The target is a PAS domain-containing protein from Micrococcaceae.

Target sequence: MTVAPALDPALLPTVPPMSVADVLDRQDGVYWVVKDANSVFLWVNQNFADLVGMDKSELIGHQDSRAEHVAHDKEVMASGKPLLNFHETIAVPSKDGGMVNVDIVTQKGLLRAPGSKDIIGITVCFSLKDPVT

Starting minibinder: SEEEQIELLKVFYQALQELLKEVDEEEKKGDNPYQRKVKKSIKRMISALKEVLETYGVDTKELEEQ

Backbone model:
């Protein structure tokens, strides 16, 4: 189905291929964040926002509250080497109103300033570990 | 601002290129189903970011040089 310019987007279903925004926000089972050098969220995908039970507006502009993840961010930036296949946990809200730890596998890469290549932040992706496989 | 948004997108695009290279090197050490899913996701993110940057008139070929 081809979307015409005069069509009201609110009346259209999601059509193939997915829009660029949908690709950025929805990576099947993968959670993405971008942080500055102080571990302040610069961007998160919708998967991550859903997982942690917060709106993107509540996340972006605020420092990551997870001390262990902030410590690992600092280690990666200090070493200049990415963190790959790192097994850790993330505390997320449960339906019972409390927090539950979920096992994840994490990759952390470096954000670099144009030109100088100075490290200015970190990009992070992770997926949930399967409990059986 | 739009300029700050474009700059972040450029930096993110280059970071994903660097991360993909590192994931490819790590993958040579052994098969890892978690990393294979992540690698596919990185490639999709790169393609999506390329389209956004080109919409803003950015020449992404220069961003792919390392």
């Amino acid at each position: 189905m081809t979307v015409a310019p005069a069509l009201d987007p609110a009346l259209l279903p999601t059509v193939p291929p997915m829009s660029v925004a949908d690709v950025l926000d929805r990576q099947d089972g993968v959670y993405w964040v971008v942080k500055d050098a102080n571990s302040v969220f610069l961007w998160v995908n919708q998967n991550f926002a859903d997982l942690v039970g917060m709106d993107k507006s509540e996340l972006i502009g605020h420092q990551d509250s997870r001390a262990e993840h902030v410590a690992h961010d600092k280690e990666v930036m200090a070493s200049g080497k990415p963190l790959l296949n790192f097994h850790e946990t993330i505390a997320v809200p449960s339906k019972d109103g409390g927090m539950v730890n979920v096992d994840i596998v994490t990759q952390k890469g470096l954000l670099r300033a144009p030109g100088s290549k100075d490290i200015i932040g970190i990009t992070v992706c992770f997926s949930l570990k399967d409990p059986v496989t | 601002s739009e300029e700050e948004q474009i700059e972040l997108l450029k930096v993110f695009y280059q970071a994903l290129q660097e991360l993909l290279k590192e994931v490819d090197e790590e993958e040579k050490k052994g098969d890892n189903p978690y990393q294979r899913k992540v690698k596919k996701s990185i490639k999709r993110m790169i393609s999506a970011l390329k389209e956004v940057l080109e919409t803003y008139g950015v020449d992404t070929k220069e961003l792919e040089e390392q």

All structures here are modelled, so every effect on binding is a prediction, not a measurement.

## Mutant 1: V38I+R44Q

In the binder's second helix, Val38 rests against target Gln107 and Cys125, while Arg44 grazes target Val23 and Gln27. This variant is predicted to bind no differently from the starting design, which remains the reference for comparison. Ile38 additionally reaches target Val30 and Phe126, and Gln44 stays peripheral. Touching more of the target does not necessarily help.

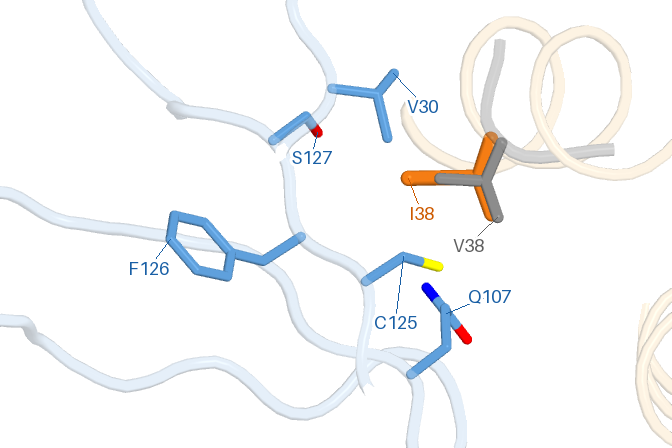
V38I beside target Val30, Gln107, Cys125 and Phe126, with the old side chain gray, the new one orange and target residues blue. Only one of the repeated predictions is pictured each time, with dashes for its possible hydrogen bonds; a bond that most other predictions lack is treated as absent in the text.

## Mutant 2: E18Q+L49I

Glu18, in the binder's first helix, forms a salt bridge with target Arg112; Leu49, in the second, touches target Leu24. Predicted recognition of the target equals that of the reference, which stays in place. Ile49 keeps the hydrophobic contact, but Gln18 has no lasting partner, suggesting that the salt bridge is dispensable.

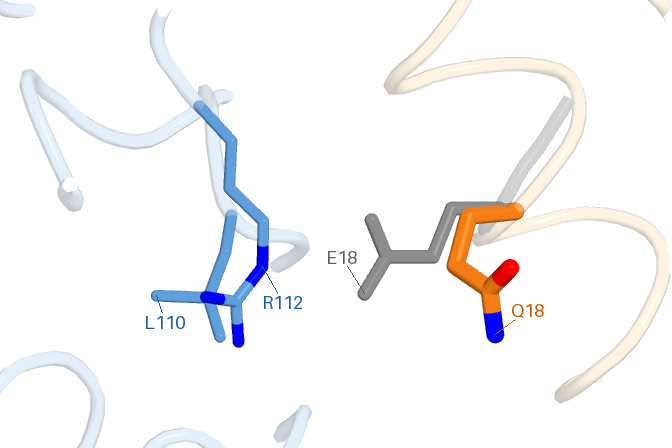
E18Q near target Leu110 and Arg112.

## Mutant 3: F12V+L16R

On the first helix, binder Phe12 nestles among target Trp32, Val34, Trp43 and Thr123, and binder Leu16 shares Trp32. The pair is expected to weaken binding greatly. Val12 touches target Trp32, Val34 and Leu111 but misses Trp43, while Arg16 hydrogen-bonds to target Thr123. Removing an aromatic ring and bringing charge to a hydrophobic patch could both be costly.

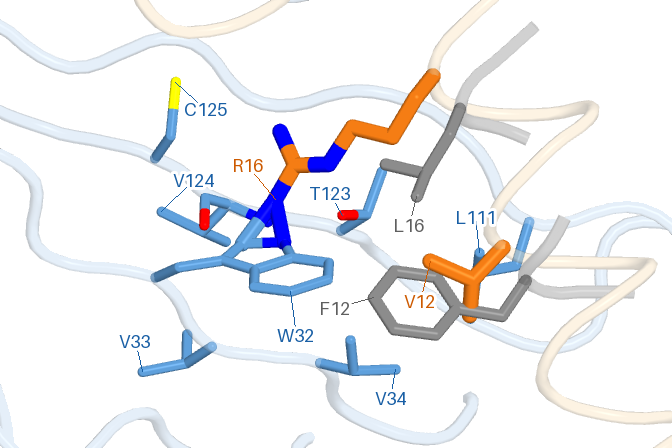
F12V+L16R among target Trp32, Val34, Leu111 and Thr123.

## Mutant 4: E18D+I42K

Binder Glu18 pairs with target Arg112, and Ile42, on the second helix, lies against target Trp32. Together, the replacements are a large setback for predicted binding. Asp18 loses the salt bridge, while Lys42 still meets the tryptophan. Since mutant 2 tolerates losing that bridge, the likelier problem is lysine's charge in a nonpolar setting.

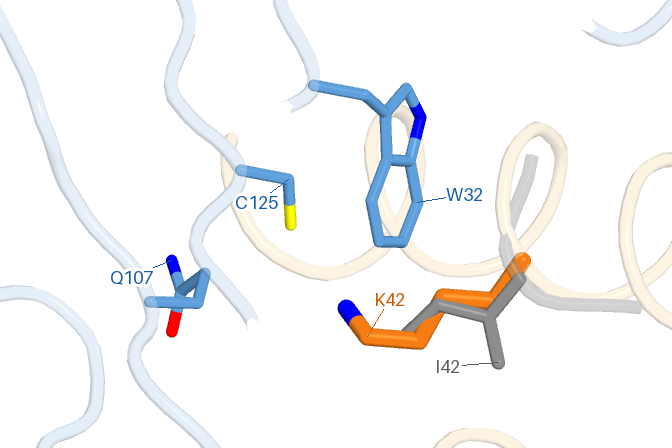
I42K with target Trp32, Gln107 and Cys125.

## Mutant 5: N32D+V38A

Asn32, in the binder's loop, hydrogen-bonds to target Asn85, and binder Val38 contacts target Gln107 and Cys125. This variant is predicted to be a stronger binder and becomes the reference. Asp32 keeps the hydrogen bond, and Ala38 retains only the Gln107 contact. Binder Leu19 and Val23 now reach that glutamine too, so a smaller side chain may let the first helix settle closer. The loop's new charge could also contribute.

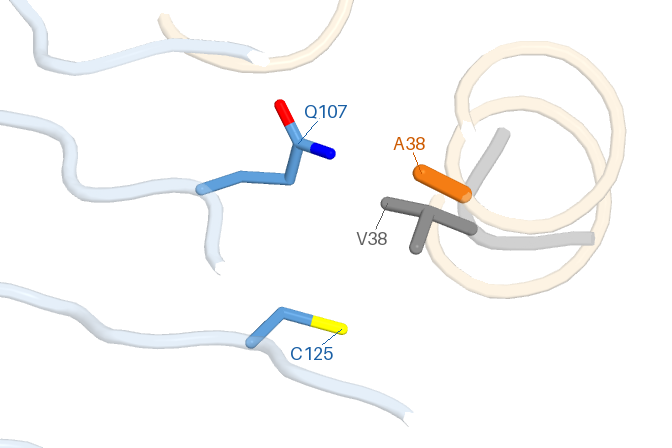
V38A beside target Gln107 and Cys125.

## Mutant 6: V11A+T55S

Binder Val11, in the first helix, touches target Leu111 and Pro114; binder Thr55, in the second, has no stable contact. Modelled recognition improves, and both replacements join the reference. Ala11 keeps both partners, while Ser55 remains uninvolved. Nearby, binder Leu8, Lys10 and Phe12 pick up target Leu42, Pro114 and Thr123, respectively. Alanine plausibly seats the helix better, although its effect is not isolated.

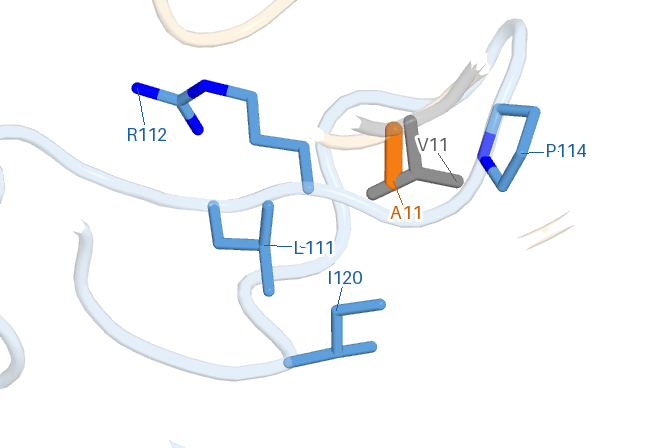
V11A with target Leu111, Pro114 and Ile120.

## Mutant 7: E22D+E51I

Glu22 on the binder's first helix meets target Pro82, and Glu51 on its second meets target Val20. These replacements are expected to leave binding as is, and neither is kept. Asp22 adds target Leu84, and Ile51 still touches Val20. Extra hydrophobicity at position 51 seems to offer little, perhaps because it finds no new partner.

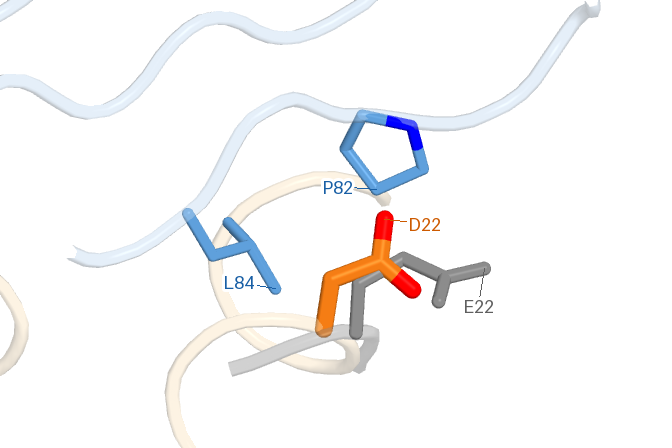
E22D near target Pro82 and Leu84.

## Mutant 8: L16F+K37R

Binder Leu16 leans on target Trp32, while Lys37, on the second helix, lies along target Gly29, Val30 and Ser127. Introduced together, the replacements are a setback for computed binding. Arg37 keeps only Val30. Phe16 spreads onto target Val34 and Thr123, while binder Phe12 loses target Trp32. The added ring may crowd its neighbour out of position.

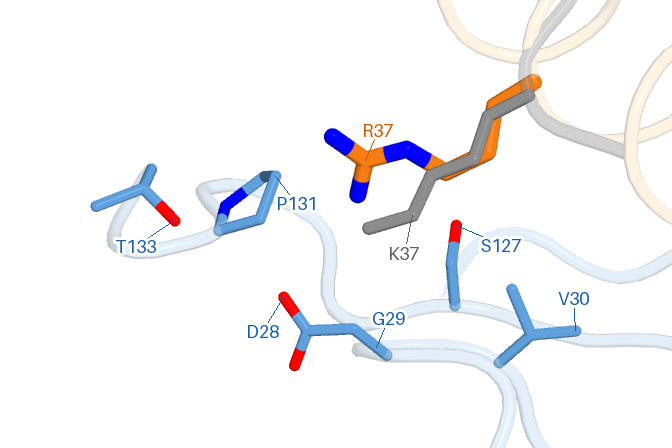
K37R alongside target Gly29, Val30 and Ser127.

## Mutant 9: A15N+E18D

In the first helix, binder Ala15 sits on target Leu111, near the bridge from binder Glu18 to target Arg112. The variant is a weaker predicted binder than the reference. Asp18 loses its partner, while Asn15 touches target Leu110, Leu111 and Arg112 and hydrogen-bonds to the arginine's backbone. Despite those contacts, asparagine may be too large or polar for this spot.

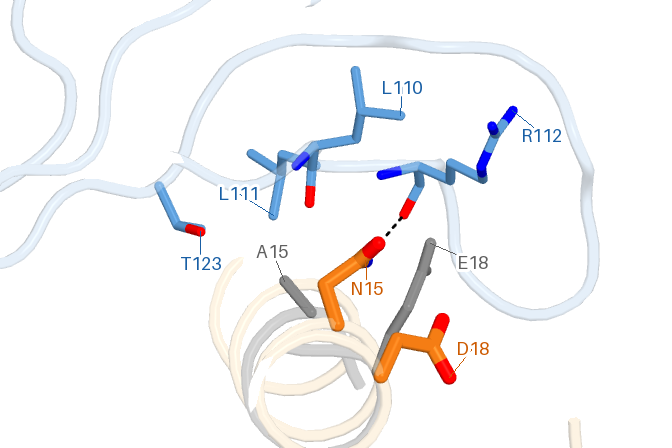
A15N+E18D with target Leu110, Leu111 and Arg112.

## Mutant 10: Y34F+E51I

Early in the second helix, binder Tyr34 lies against target Val105 and Lys129 and hydrogen-bonds to the backbone of target Asp130. Binder Glu51 touches target Val20. Computed recognition matches the reference, which is retained. Both new residues preserve the packing, but Phe34 lacks the hydrogen bond, so tyrosine's hydroxyl appears to add little.

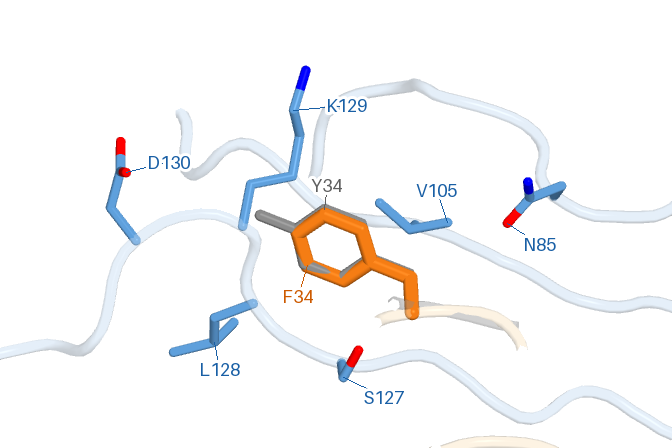
Y34F beside target Val105, Lys129 and Asp130.

## Mutant 11: L8H+A15Q

Along the first helix, binder Leu8 and Ala15 contact target Leu42 and Leu111, respectively. The combination is expected to weaken binding sharply. His8 only brushes its partner, Gln15 extends across target Leu110 to Arg112, and binder Glu18 loses its salt bridge. As in mutant 9, a larger polar residue at 15 may fit poorly, though lost hydrophobic packing at 8 could matter as much.

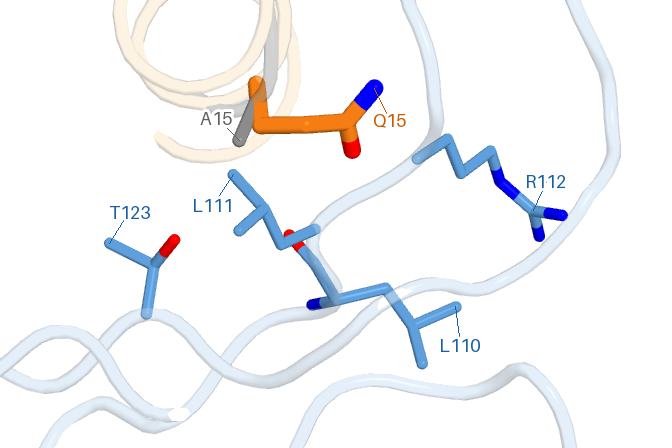
A15Q among target Leu110, Leu111 and Arg112.

## Mutant 12: A11D+L16M

Binder Ala11 rests on target Leu111 and Pro114, and binder Leu16 on target Trp32. In this binder, the pair is a predicted setback. Asp11 loses the proline contact, as does binder Lys10, and binder Gln14 loses its hydrogen bond to the backbone of target Gly115. Met16 keeps Trp32 and adds target Thr123. A charge at 11 probably disturbs the fit against the target's loop, but methionine may share the blame.

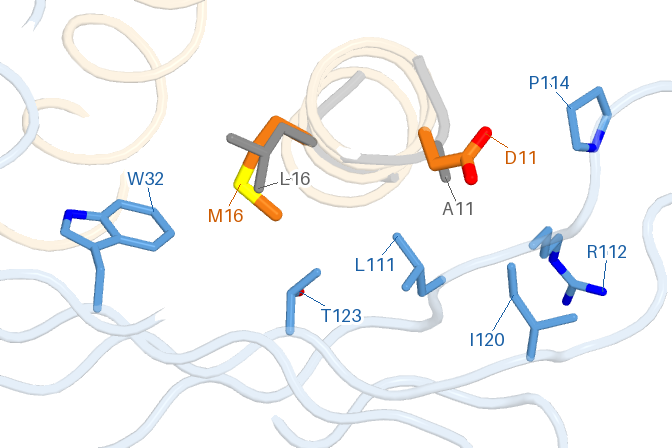
A11D+L16M with target Trp32, Leu111, Pro114 and Thr123.

## Mutant 13: E18Y+Y34A

Binder Glu18 pairs with target Arg112, while binder Tyr34 engages target Val105, Lys129 and Asp130. This variant is modelled as a weaker binder than the reference. Tyr18 finds no lasting contact, and Ala34 keeps only Val105. Earlier mutants tolerate losing the salt bridge or the hydroxyl, which points toward the missing ring at 34.

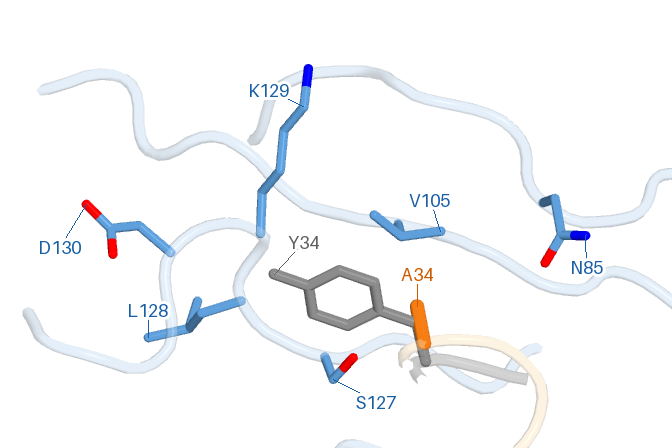
Y34A near target Val105, Lys129 and Asp130.

## Mutant 14: E18R+L49W

Binder Glu18 offers target Arg112 an opposite charge, and binder Leu49 contacts target Leu24. Predicted recognition is poorer than in the reference. Arg18 hydrogen-bonds to the backbone of target Leu110 but puts positive charge beside Arg112. Trp49 keeps Leu24 and also reaches target Trp43. Repulsion, excess bulk or both could explain the loss.

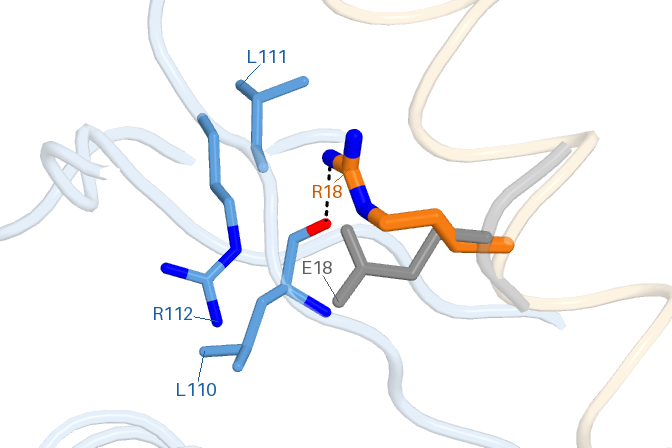
E18R beside target Leu110 and Arg112.

## Mutant 15: E7K+K37R

Binder Glu7, on the first helix, skims target Pro114, and binder Lys37 contacts target Gly29, Val30 and Ser127. The change is neutral for predicted binding and is not kept. Lys7 remains marginal, and Arg37 again holds only Val30. Tolerance of K37R here strengthens the suspicion that L16F is the problem in mutant 8.

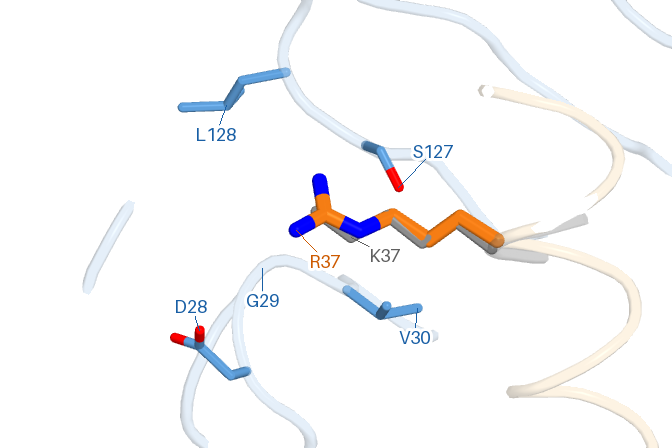
K37R with target Gly29, Val30 and Ser127.

## Mutant 16: E2R+Y34F

Glu2, at the start of the binder's first helix, has no regular partner; binder Tyr34 meets target Val105, Lys129 and Asp130. The pair is expected to leave binding unchanged, so the reference stands. Arg2 stays uninvolved, and Phe34 keeps the packing without the hydrogen bond, again suggesting that the ring is what counts.

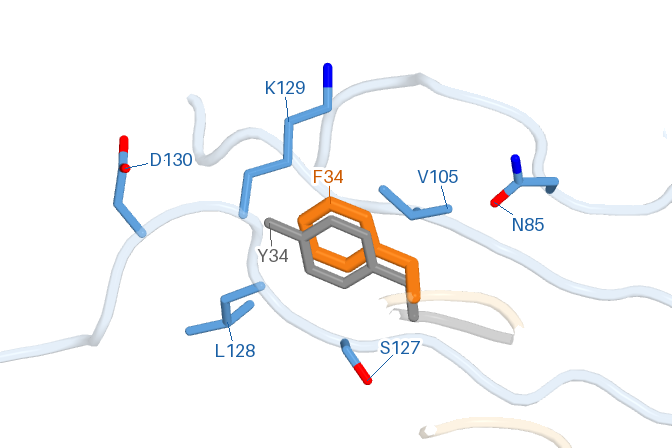
Y34F alongside target Val105, Lys129 and Asp130.

## What the predictions favor

The best design is mutant 6, which carries V11A+N32D+V38A+T55S. It is predicted to bind better than the start, with a confidently modelled interface.

Final sequence: SEEEQIELLKAFYQALQELLKEVDEEEKKGDDPYQRKAKKSIKRMISALKEVLESYGVDTKELEEQ

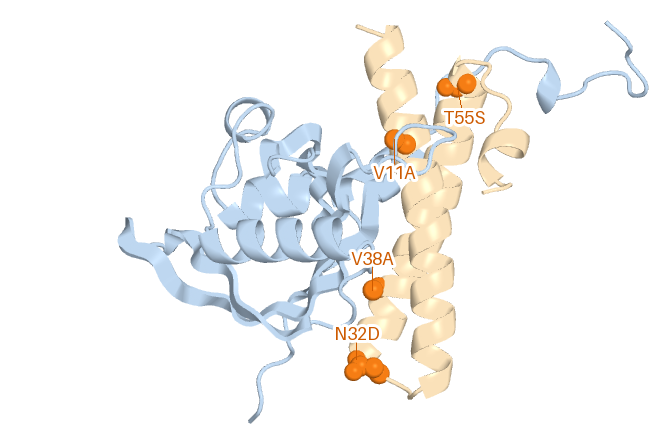
The final complex, with the target pale blue, the binder pale orange and the side chains of V11A+N32D+V38A+T55S as orange spheres.

The predictions favor a hydrophobic binder face over target Trp32 and Trp43, built from Phe12, Leu16, Ile42 and the untested Met45, with Leu8 and Leu49 alongside. They also favor alanine at binder positions 11 and 15, facing target Leu111, and at 38, facing target Gln107. Binder position 34 appears to need an aromatic ring against target Val105 and Lys129, though its hydroxyl seems optional, as does the salt bridge from position 18.

Because replacements come in pairs, advice on any single position is an inference. On the binder, the predictions argue against charge at 11, 16 or 42, smaller residues at 12 or 34, larger polar residues at 15, and phenylalanine at 16. Histidine at 8, methionine at 16, arginine at 18 and tryptophan at 49 also deserve caution.